Designing a minibinder against African swine fever virus polymerase X

A protein surface that mixes hydrophobic side chains, exposed strand backbone and charged groups poses a chemical problem: a binder must cover the greasy parts while replacing the hydrogen bonds that polar groups lose when water is pushed aside. This site on the repair DNA polymerase X of African swine fever virus was such a surface, with aromatic and aliphatic residues on its strands and lysines and a glutamate nearby.

Target sequence: MLTLIQGKKIVNDLRSRLAFEYNGQLIKILSKNIIAVGSLRREEKMLNDVDLLIIVPEKKLLKHVLPNIRIKDFSFSVKVCGERKCVLFIEWKKNTYQLDLFTALAEEKPYAVLHFTGPVSYLIRIRAALKKKNYKLNQYGLFKNQTLVPLKITTEKELIKELGFTYRIPKKRL

Starting binder, 63 residues: GISFEEALPAVLRMAPDPQNADYDEFRAILLDEFGPRVTLTEADIRRLFRRFERFLNTFQVEN

Backbone model:
């Protein structure tokens, strides 16, 4: 359990320190491709964990990023890790906090940001409304008859509007 | 030709400063590393370079 202020400070400390090992080289993840999501992005006063989404430019790099994750000058242990989700316990200022890392491909970014921001009740309503029109929405895209529906959008805001919903800022999504 | 999964490690290894490698250096590295064994067209190399640019816009190589 941590406060919103603590969560923001942890994220600020992490933004310059996330990297992965690739073919014997250390590859830094640029801050612009690290997005705070979950309850932190919704600005809840108390957080259970810190959630970060990492944007990856190539599908074949997914097997290298989270499985070989490094955090410069942090002590941490890995609880569970795959290509799309890694749960870590990190030491920050003498305390242990849970850090969840997620990945998304560049083309998935608006869908992933929407999905990982939540809350679950909000996602359930959006997905139910789309299901009535025979669409399936998940963190990877919008689908009709199991086929990806291409949308000309680049941001979460554009996605929400294109899907036919009023944009609400993360803290007001209920 | 060659895949991006083959090209990227070669450029990261061979370029003195991969973060600042331009098209001419990228092309020279690929032709030197793969040219004897694989036909590399200019179109193929430019497609690989655009993917390399996306990699550099996301990640920074630490050396």
């Amino acid at each position: 359990m941590l406060t919103l202020i603590q969560g923001k400070k942890i994220v600020n400390d992490l933004r310059s320190r996330l990297a992965f090992e690739y073919n014997g080289q250390l590859i830094k993840i640029l801050s612009k491709n690290i997005i705070a999501v979950g309850s932190l992005r919704r600005e809840e006063k108390m957080l259970n964990d810190v959630d970060l989404l990492i944007i990856v430019p190539e599908k074949k790099l997914l097997k290298h990023v989270l499985p070989n994750i490094r955090i410069k000058d942090f002590s941490f242990s890995v609880k569970v890790c795959g290509e799309r989700k890694c749960v870590l316990f990190i030491e920050w200022k003498k305390n242990t906090y849970q850090l969840d890392l997620f990945t998304a491909l560049a083309e998935e970014k608006p869908y992933a940001v929407l999905h990982f921001t939540g809350p679950v009740s909000y996602l359930i309503r959006i997905r139910a409304a789309l299901k009535k029109k025979n669409y399936k929405l998940n963190q990877y895209g919008l689908f009709k008859n199991q086929t990806l529906v291409p949308l000309k959008i680049t941001t979460e805001k554009e996605l929400i509007k294109e899907l036919g919903f009023t944009y609400r800022i993360p803290k007001k999504r209920l | 030709g060659i895949s991006f999964e083959e090209a990227l490690p070669a450029v990261l290894r061979m370029a003195p400063d991969p973060q600042n490698a331009d098209y001419d250096e990228f092309r020279a590295i690929l032709l030197d590393e793969f040219g004897p064994r694989v036909t590399l067209t200019e179109a193929d190399i430019r497609r690989l370079f655009r993917r390399f640019e996306r990699f550099l816009n996301t990640f920074q190589v630490e050396n």

All structures and effects on binding described here came from a structure prediction model, not from laboratory experiments. Each mutant was made from the best design so far, called the baseline, and compared with it.

1. The first mutant had glutamate in place of Gln60, a binder strand residue whose backbone paired with that of target Lys28. The prediction was essentially unchanged, and the baseline stayed. The backbone hydrogen bond persisted, as might be expected of a bond that does not involve the side chain.

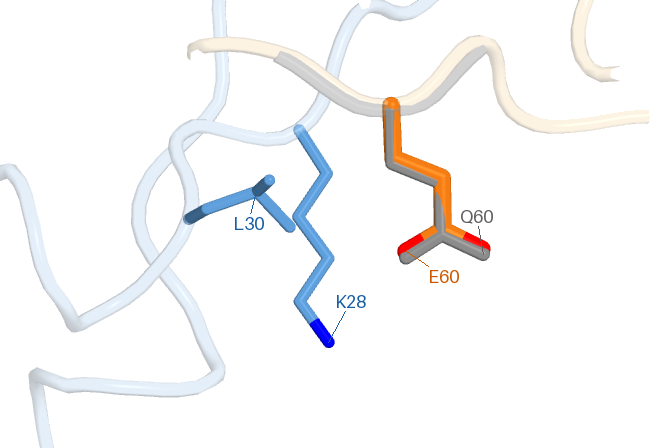
Glutamate (orange) in place of binder Gln60 (gray), with target Lys28 and Leu30 in blue. Dashes in these pictures mark polar contacts in a single prediction; some don't hold up in repeat predictions, and the text doesn't count them.

2. Methionine was put in place of Phe55, which lay in the binder's third helix against target Leu61. The calculation disfavored this mutation, and it was dropped. No reliable binding arrangement emerged, suggesting that a flexible chain could not substitute for the broad, rigid ring.

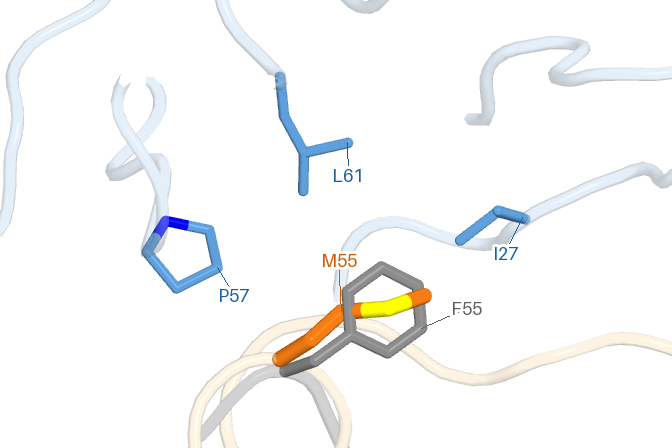
Methionine in place of binder Phe55, with target Ile27, Pro57 and Leu61.

3. Three mutations came together: tyrosine in place of Thr58, valine in place of Phe59 and leucine in place of Gln60. Thr58 and Gln60 had paired with the target backbone at Leu30 and Lys28, while Phe59 nestled among target Phe20, Ile27, Ile29 and Pro57. The mutant came out far behind in the prediction and could not be placed with confidence. Shrinking Phe59 may have left that hydrophobic patch unfilled, though the three effects could not be separated.

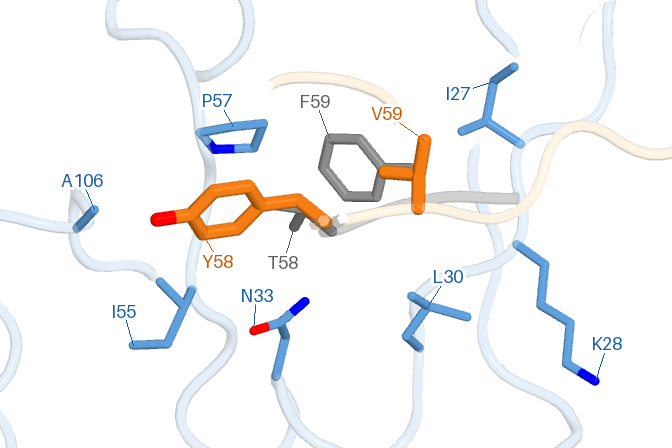
Tyrosine and valine in place of binder Thr58 and Phe59, with target residues including Ile27, Leu30, Asn33 and Pro57.

4. This mutant carried histidine in place of Phe4, tyrosine in place of Phe55 and isoleucine in place of Phe59. The original rings touched the target at Glu58, Leu61 and the hydrophobic patch, respectively. The set was predicted to destabilize the complex severely, and its binding geometry was uncertain. Disrupted aromatic packing was a plausible cause, with no single mutation identifiable as responsible.

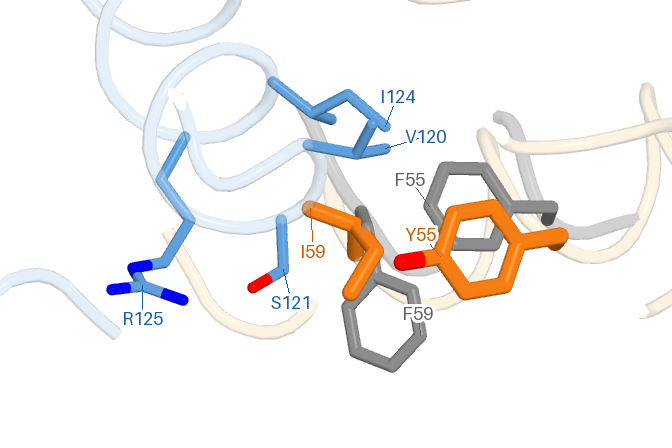
Isoleucine and tyrosine in place of binder Phe59 and Phe55, with the old binder overlaid on the new pose and target Val120, Ser121, Ile124 and Arg125 drawn.

5. Glutamate went in place of Asp17, a binder loop residue with no lasting target contact. The modelled interaction got stronger, and this mutant became the baseline. Glu17 made no steady contact either. Binder Phe55 gained packing against target Ile27, but the contacts did not explain how the loop mutation helped.

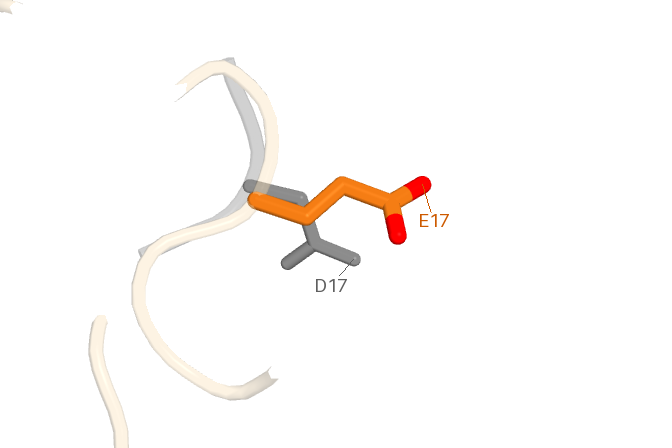
Glutamate in place of binder Asp17, with no target residue near enough to draw.

6. Near the binder's amino terminus, aspartate was tried in place of Ser3, which had no consistent partner on the target. It was favored by the calculation and carried forward. Asp3 only grazed target Lys60, but opposite charges attract without close packing, which may account for the gain.

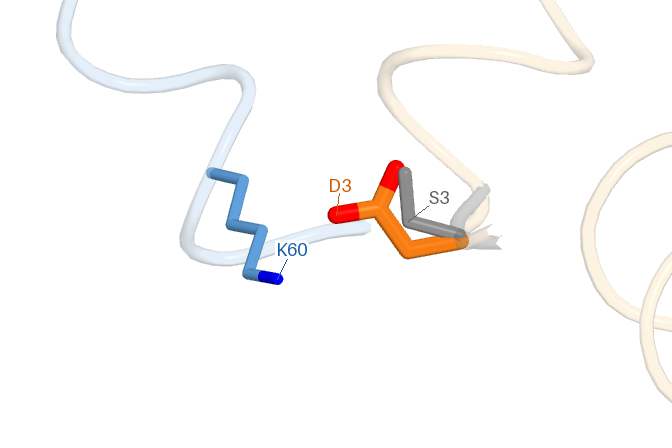
Aspartate in place of binder Ser3, with target Lys60.

7. Glutamate in place of Gln60, the backbone partner of target Lys28, was tested on this baseline. It came out behind in the prediction and was not kept. The strand pairing held, but binder Leu12 lost a backbone hydrogen bond to target Gln25, and binder Phe55 lost contact with target Ile27. A small shift of the whole binder may have been responsible.

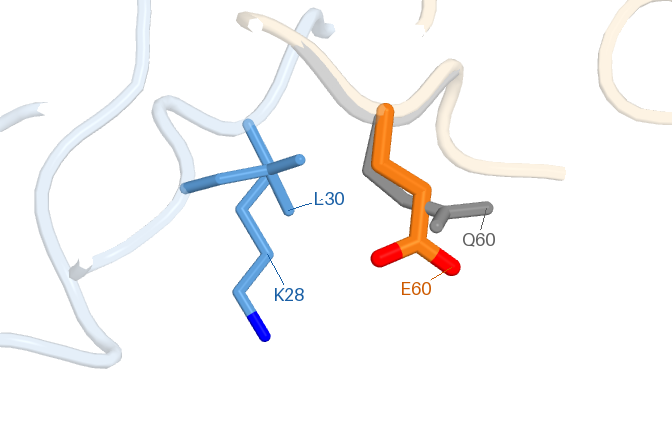
Glutamate in place of binder Gln60, beside target Lys28 and Leu30.

8. In the binder's first helix, arginine was put in place of Pro9, which rested on target Tyr22. The mutation was predicted to stabilize the complex slightly and joined the baseline. Arg9 lay against both Tyr22 and Asn23 of the target, and binder Glu5 gained hydrogen bonds to target Tyr22 and His64. The longer reach probably helped, as might the backbone amide hydrogen that proline lacks.

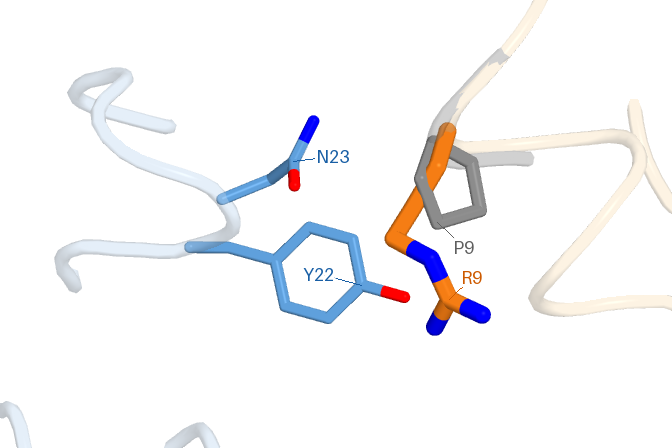
Arginine in place of binder Pro9, with target Tyr22 and Asn23.

9. With Arg9 present, glutamate was again put in place of Gln60, still paired with target Lys28. The calculation showed no real preference, so glutamine stayed. The backbone bond remained, and new contacts with target Asn23 and Pro57 perhaps offset the loss of a salt bridge between binder Asp3 and target Lys60.

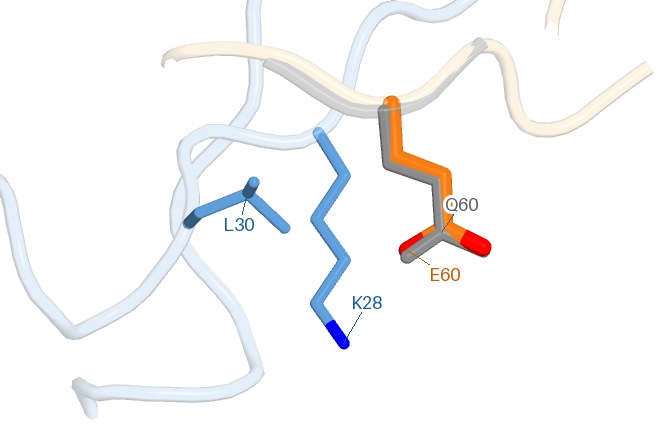
Glutamate in place of binder Gln60, shown with target Lys28 and Leu30.

10. Tyrosine was introduced in place of Arg54, which formed a salt bridge from the binder's third helix to target Glu58. The modelled interaction got weaker, and arginine was retained. Tyr54 settled against target Pro57 and Ala106, but the bridge was gone, as was another between binder Glu5 and target Lys63. The added packing apparently did not repay the contacts lost across the interface.

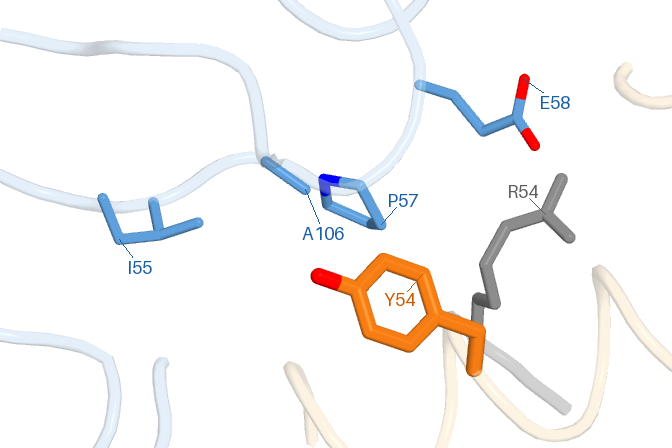
Tyrosine in place of binder Arg54, with target Ile55, Pro57, Glu58 and Ala106.

11. The same helix received valine in place of Arg54, isoleucine in place of Phe55 and histidine in place of Asn57. On the target, the first had bridged to Glu58, the second had covered Ile27 and Leu61, and the third had made backbone hydrogen bonds to Lys32 and Asn33. The calculation strongly disfavored the combination and gave no dependable structure for the complex. Loss of the ring may have contributed, as may two adjacent beta-branched residues, which suit helices poorly.

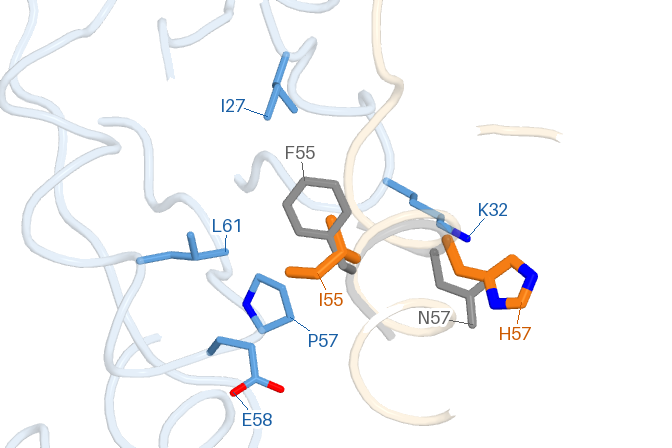
Isoleucine and histidine in place of binder Phe55 and Asn57, with target Ile27, Lys32, Pro57, Glu58 and Leu61.

12. Next came leucine in place of Glu5, valine in place of Leu8 and lysine in place of Arg54. Glu5 had engaged target Tyr22, Lys60, Lys63 and His64, while Leu8 leaned on target Tyr22 and Arg54 paired with target Glu58. This mutant fell behind in the prediction. Leu5 touched target Lys60 and Leu61, Val8 scarcely reached the tyrosine, and Lys54 met target Pro57 without forming a salt bridge. Lost polar bonds and thinner packing could both have mattered.

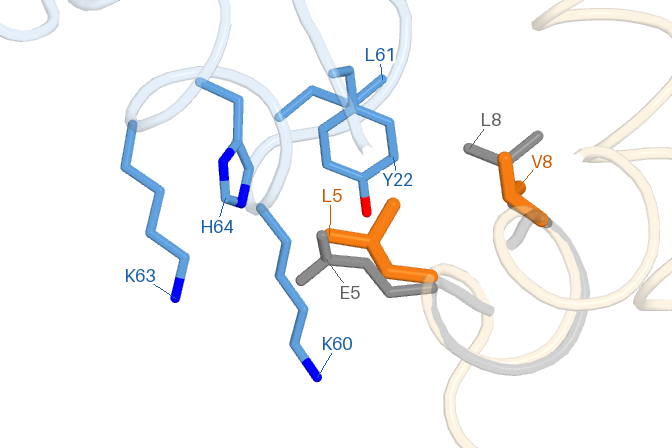
Leucine and valine in place of binder Glu5 and Leu8, with target Tyr22, Lys60, Leu61, Lys63 and His64.

13. This mutant combined aspartate in place of Glu6, lysine in place of Met14 and aspartate in place of Asn57. Only Asn57 had steady contacts, its backbone hydrogen bonds to target Lys32 and Asn33. The set came out slightly ahead in the prediction, and all three mutations were kept. Asp57 formed a salt bridge with target Lys32, while Asp6 and Lys14 found no regular partners. The new charge pair was the most visible explanation, although it was never tested alone.

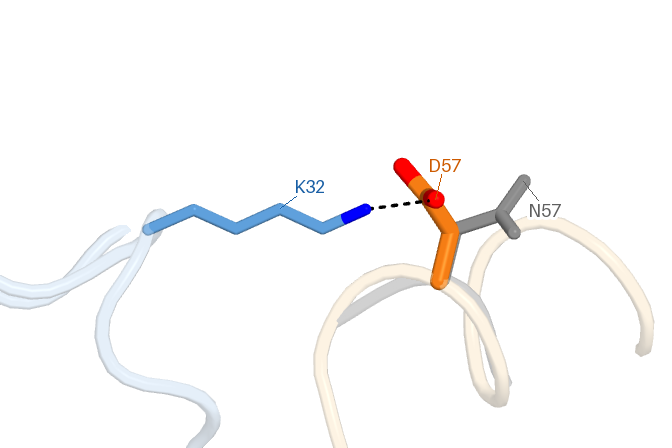
Aspartate in place of binder Asn57, with target Lys32.

14. Methionine was tried in place of Arg54, which in this baseline only brushed target Pro57 and Glu58. The modelled interaction held level, and the baseline was unchanged. Met54 made marginal contact with target Pro57. With the arginine already so loosely engaged, there was probably little to lose.

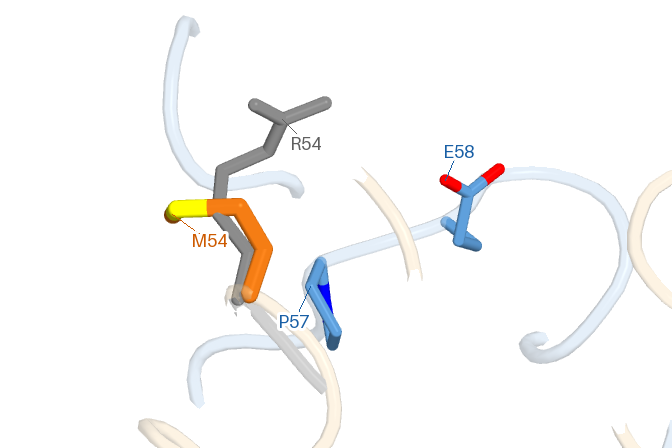
Methionine in place of binder Arg54, with target Pro57 and Glu58.

15. Histidine in place of Phe4 was combined with leucine in place of Arg13 and arginine in place of Gln60. Phe4 had rested on target Glu58, Arg13 had skimmed target Asn23 and Gln25, and Gln60 had contacted target Lys28 and Leu30. Together they were predicted to destabilize the complex greatly. His4 and Arg60 kept the old contacts and Leu13 lost only faint ones, so the contacts did not explain the size of the effect.

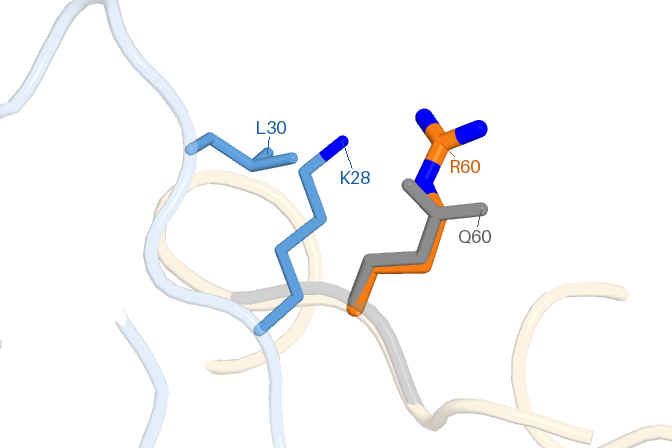
Arginine in place of binder Gln60, with target Lys28 and Leu30.

16. Valine went in place of Leu56, a residue of the binder's third helix that just reached target Leu30. The calculation neither favored nor disfavored it, and leucine stayed. Val56 touched the same residue just as lightly, suggesting a peripheral position, although binder Asp57 lost its backbone hydrogen bond to target Asn33.

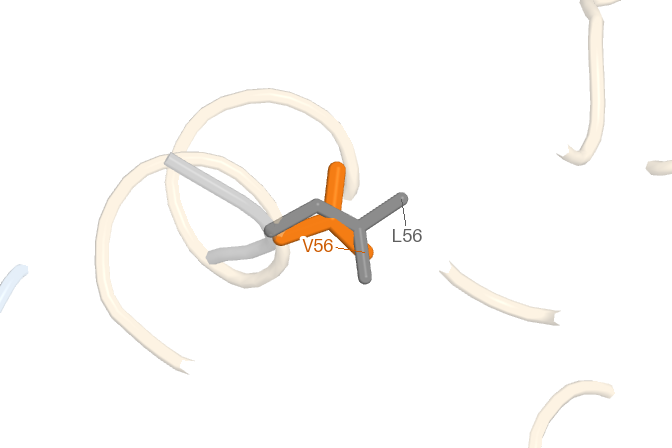
Valine in place of binder Leu56, with no target residue close enough to show.

17. Histidine was put in place of Arg9, which lay across target Tyr22 and Asn23. The modelled interaction weakened, so the mutation was discarded. His9 kept both contacts and even added a hydrogen bond to the tyrosine. Arginine's charge or flexible length may have been worth more than that extra bond.

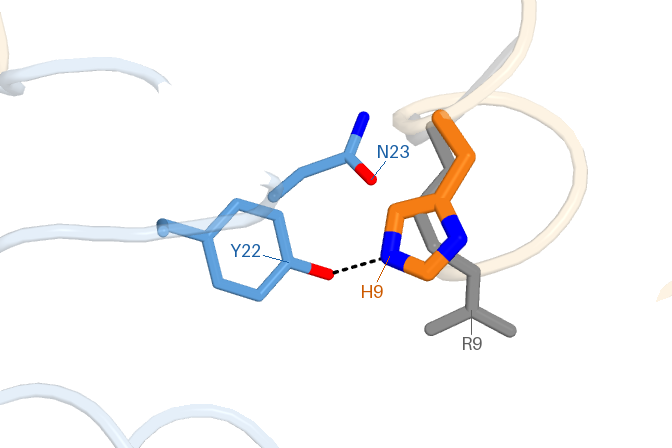
Histidine in place of binder Arg9, with target Tyr22 and Asn23.

18. Tyrosine was then tested in place of Arg9, against the same two target residues. It was disfavored by the calculation, and arginine remained. Tyr9 packed against target Asn23 but no longer against target Tyr22. Taken with histidine, this suggested that a ring suited the position less well than a long, charged chain.

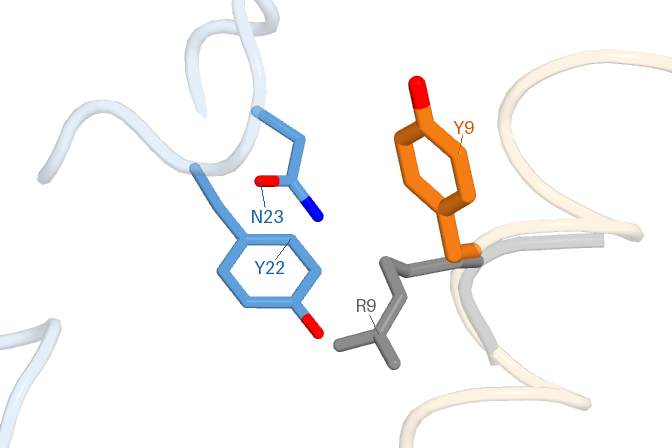
Tyrosine in place of binder Arg9, with target Tyr22 and Asn23.

19. Leucine was put in place of Glu62, which sat just beyond the binder's strand, paired with the backbone of target Leu26 and touching target Lys28. The prediction put this mutant slightly ahead, and it became the baseline. Leu62 preserved both contacts and added packing against target Leu26, a hydrophobic match that probably supplied the small gain.

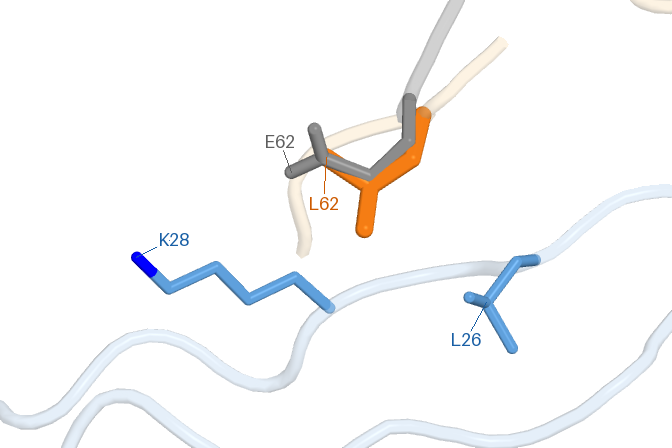
Leucine in place of binder Glu62, with target Leu26 and Lys28.

That mutant was the best design overall. It carried Asp3, Asp6, Arg9, Lys14, Glu17, Asp57 and Leu62, and it came out far ahead of the starting binder in the prediction, with a confidently modelled interface.

Final sequence: GIDFEDALRAVLRKAPEPQNADYDEFRAILLDEFGPRVTLTEADIRRLFRRFERFLDTFQVLN

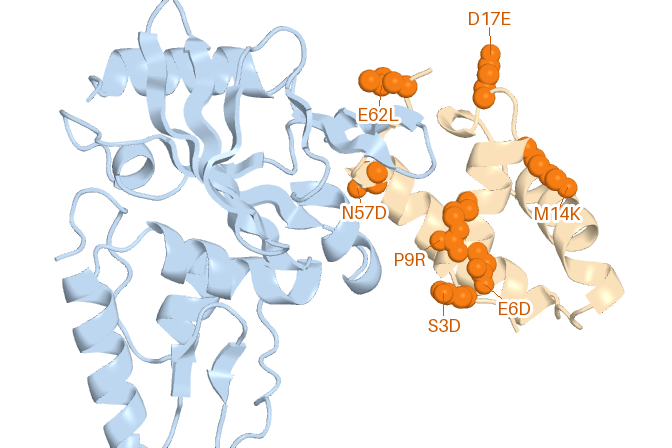
The whole final complex, with the target pale blue, the binder pale orange and side chains that differ from the start as orange spheres.

The predictions favored a binder that paired its backbone with the target's, joining binder positions 58, 60 and 62 to target Leu30, Lys28 and Leu26. Hydrophobic side chains accompanied that pairing: binder Phe59 among target Phe20, Ile27, Ile29 and Pro57, binder Phe55 on target Leu61, binder Val61 on target Ile27, and binder Leu62 on target Leu26. Every mutant that replaced Phe55 or Phe59 lost its well-defined placement, though only Phe55 was changed alone.

Around target Tyr22, the favored design used its first helix, with leucines at 8 and 12 for packing, glutamate at 5 for hydrogen bonds and arginine at 9 for reach. Elsewhere it matched charges, setting binder Asp3 by target Lys60, binder Asp57 by target Lys32, and binder Arg51 by target Glu58, on which binder Phe4 also rested.

Within the binder, the calculations argued against methionine at 55, histidine or tyrosine at 9 and tyrosine at 54, and they never favored glutamate at 60. Methionine at 54 and valine at 56 were tolerated without benefit. Overall, the predictions favored keeping the phenylalanines and backbone pairing intact while adding complementary charge and modest packing around them.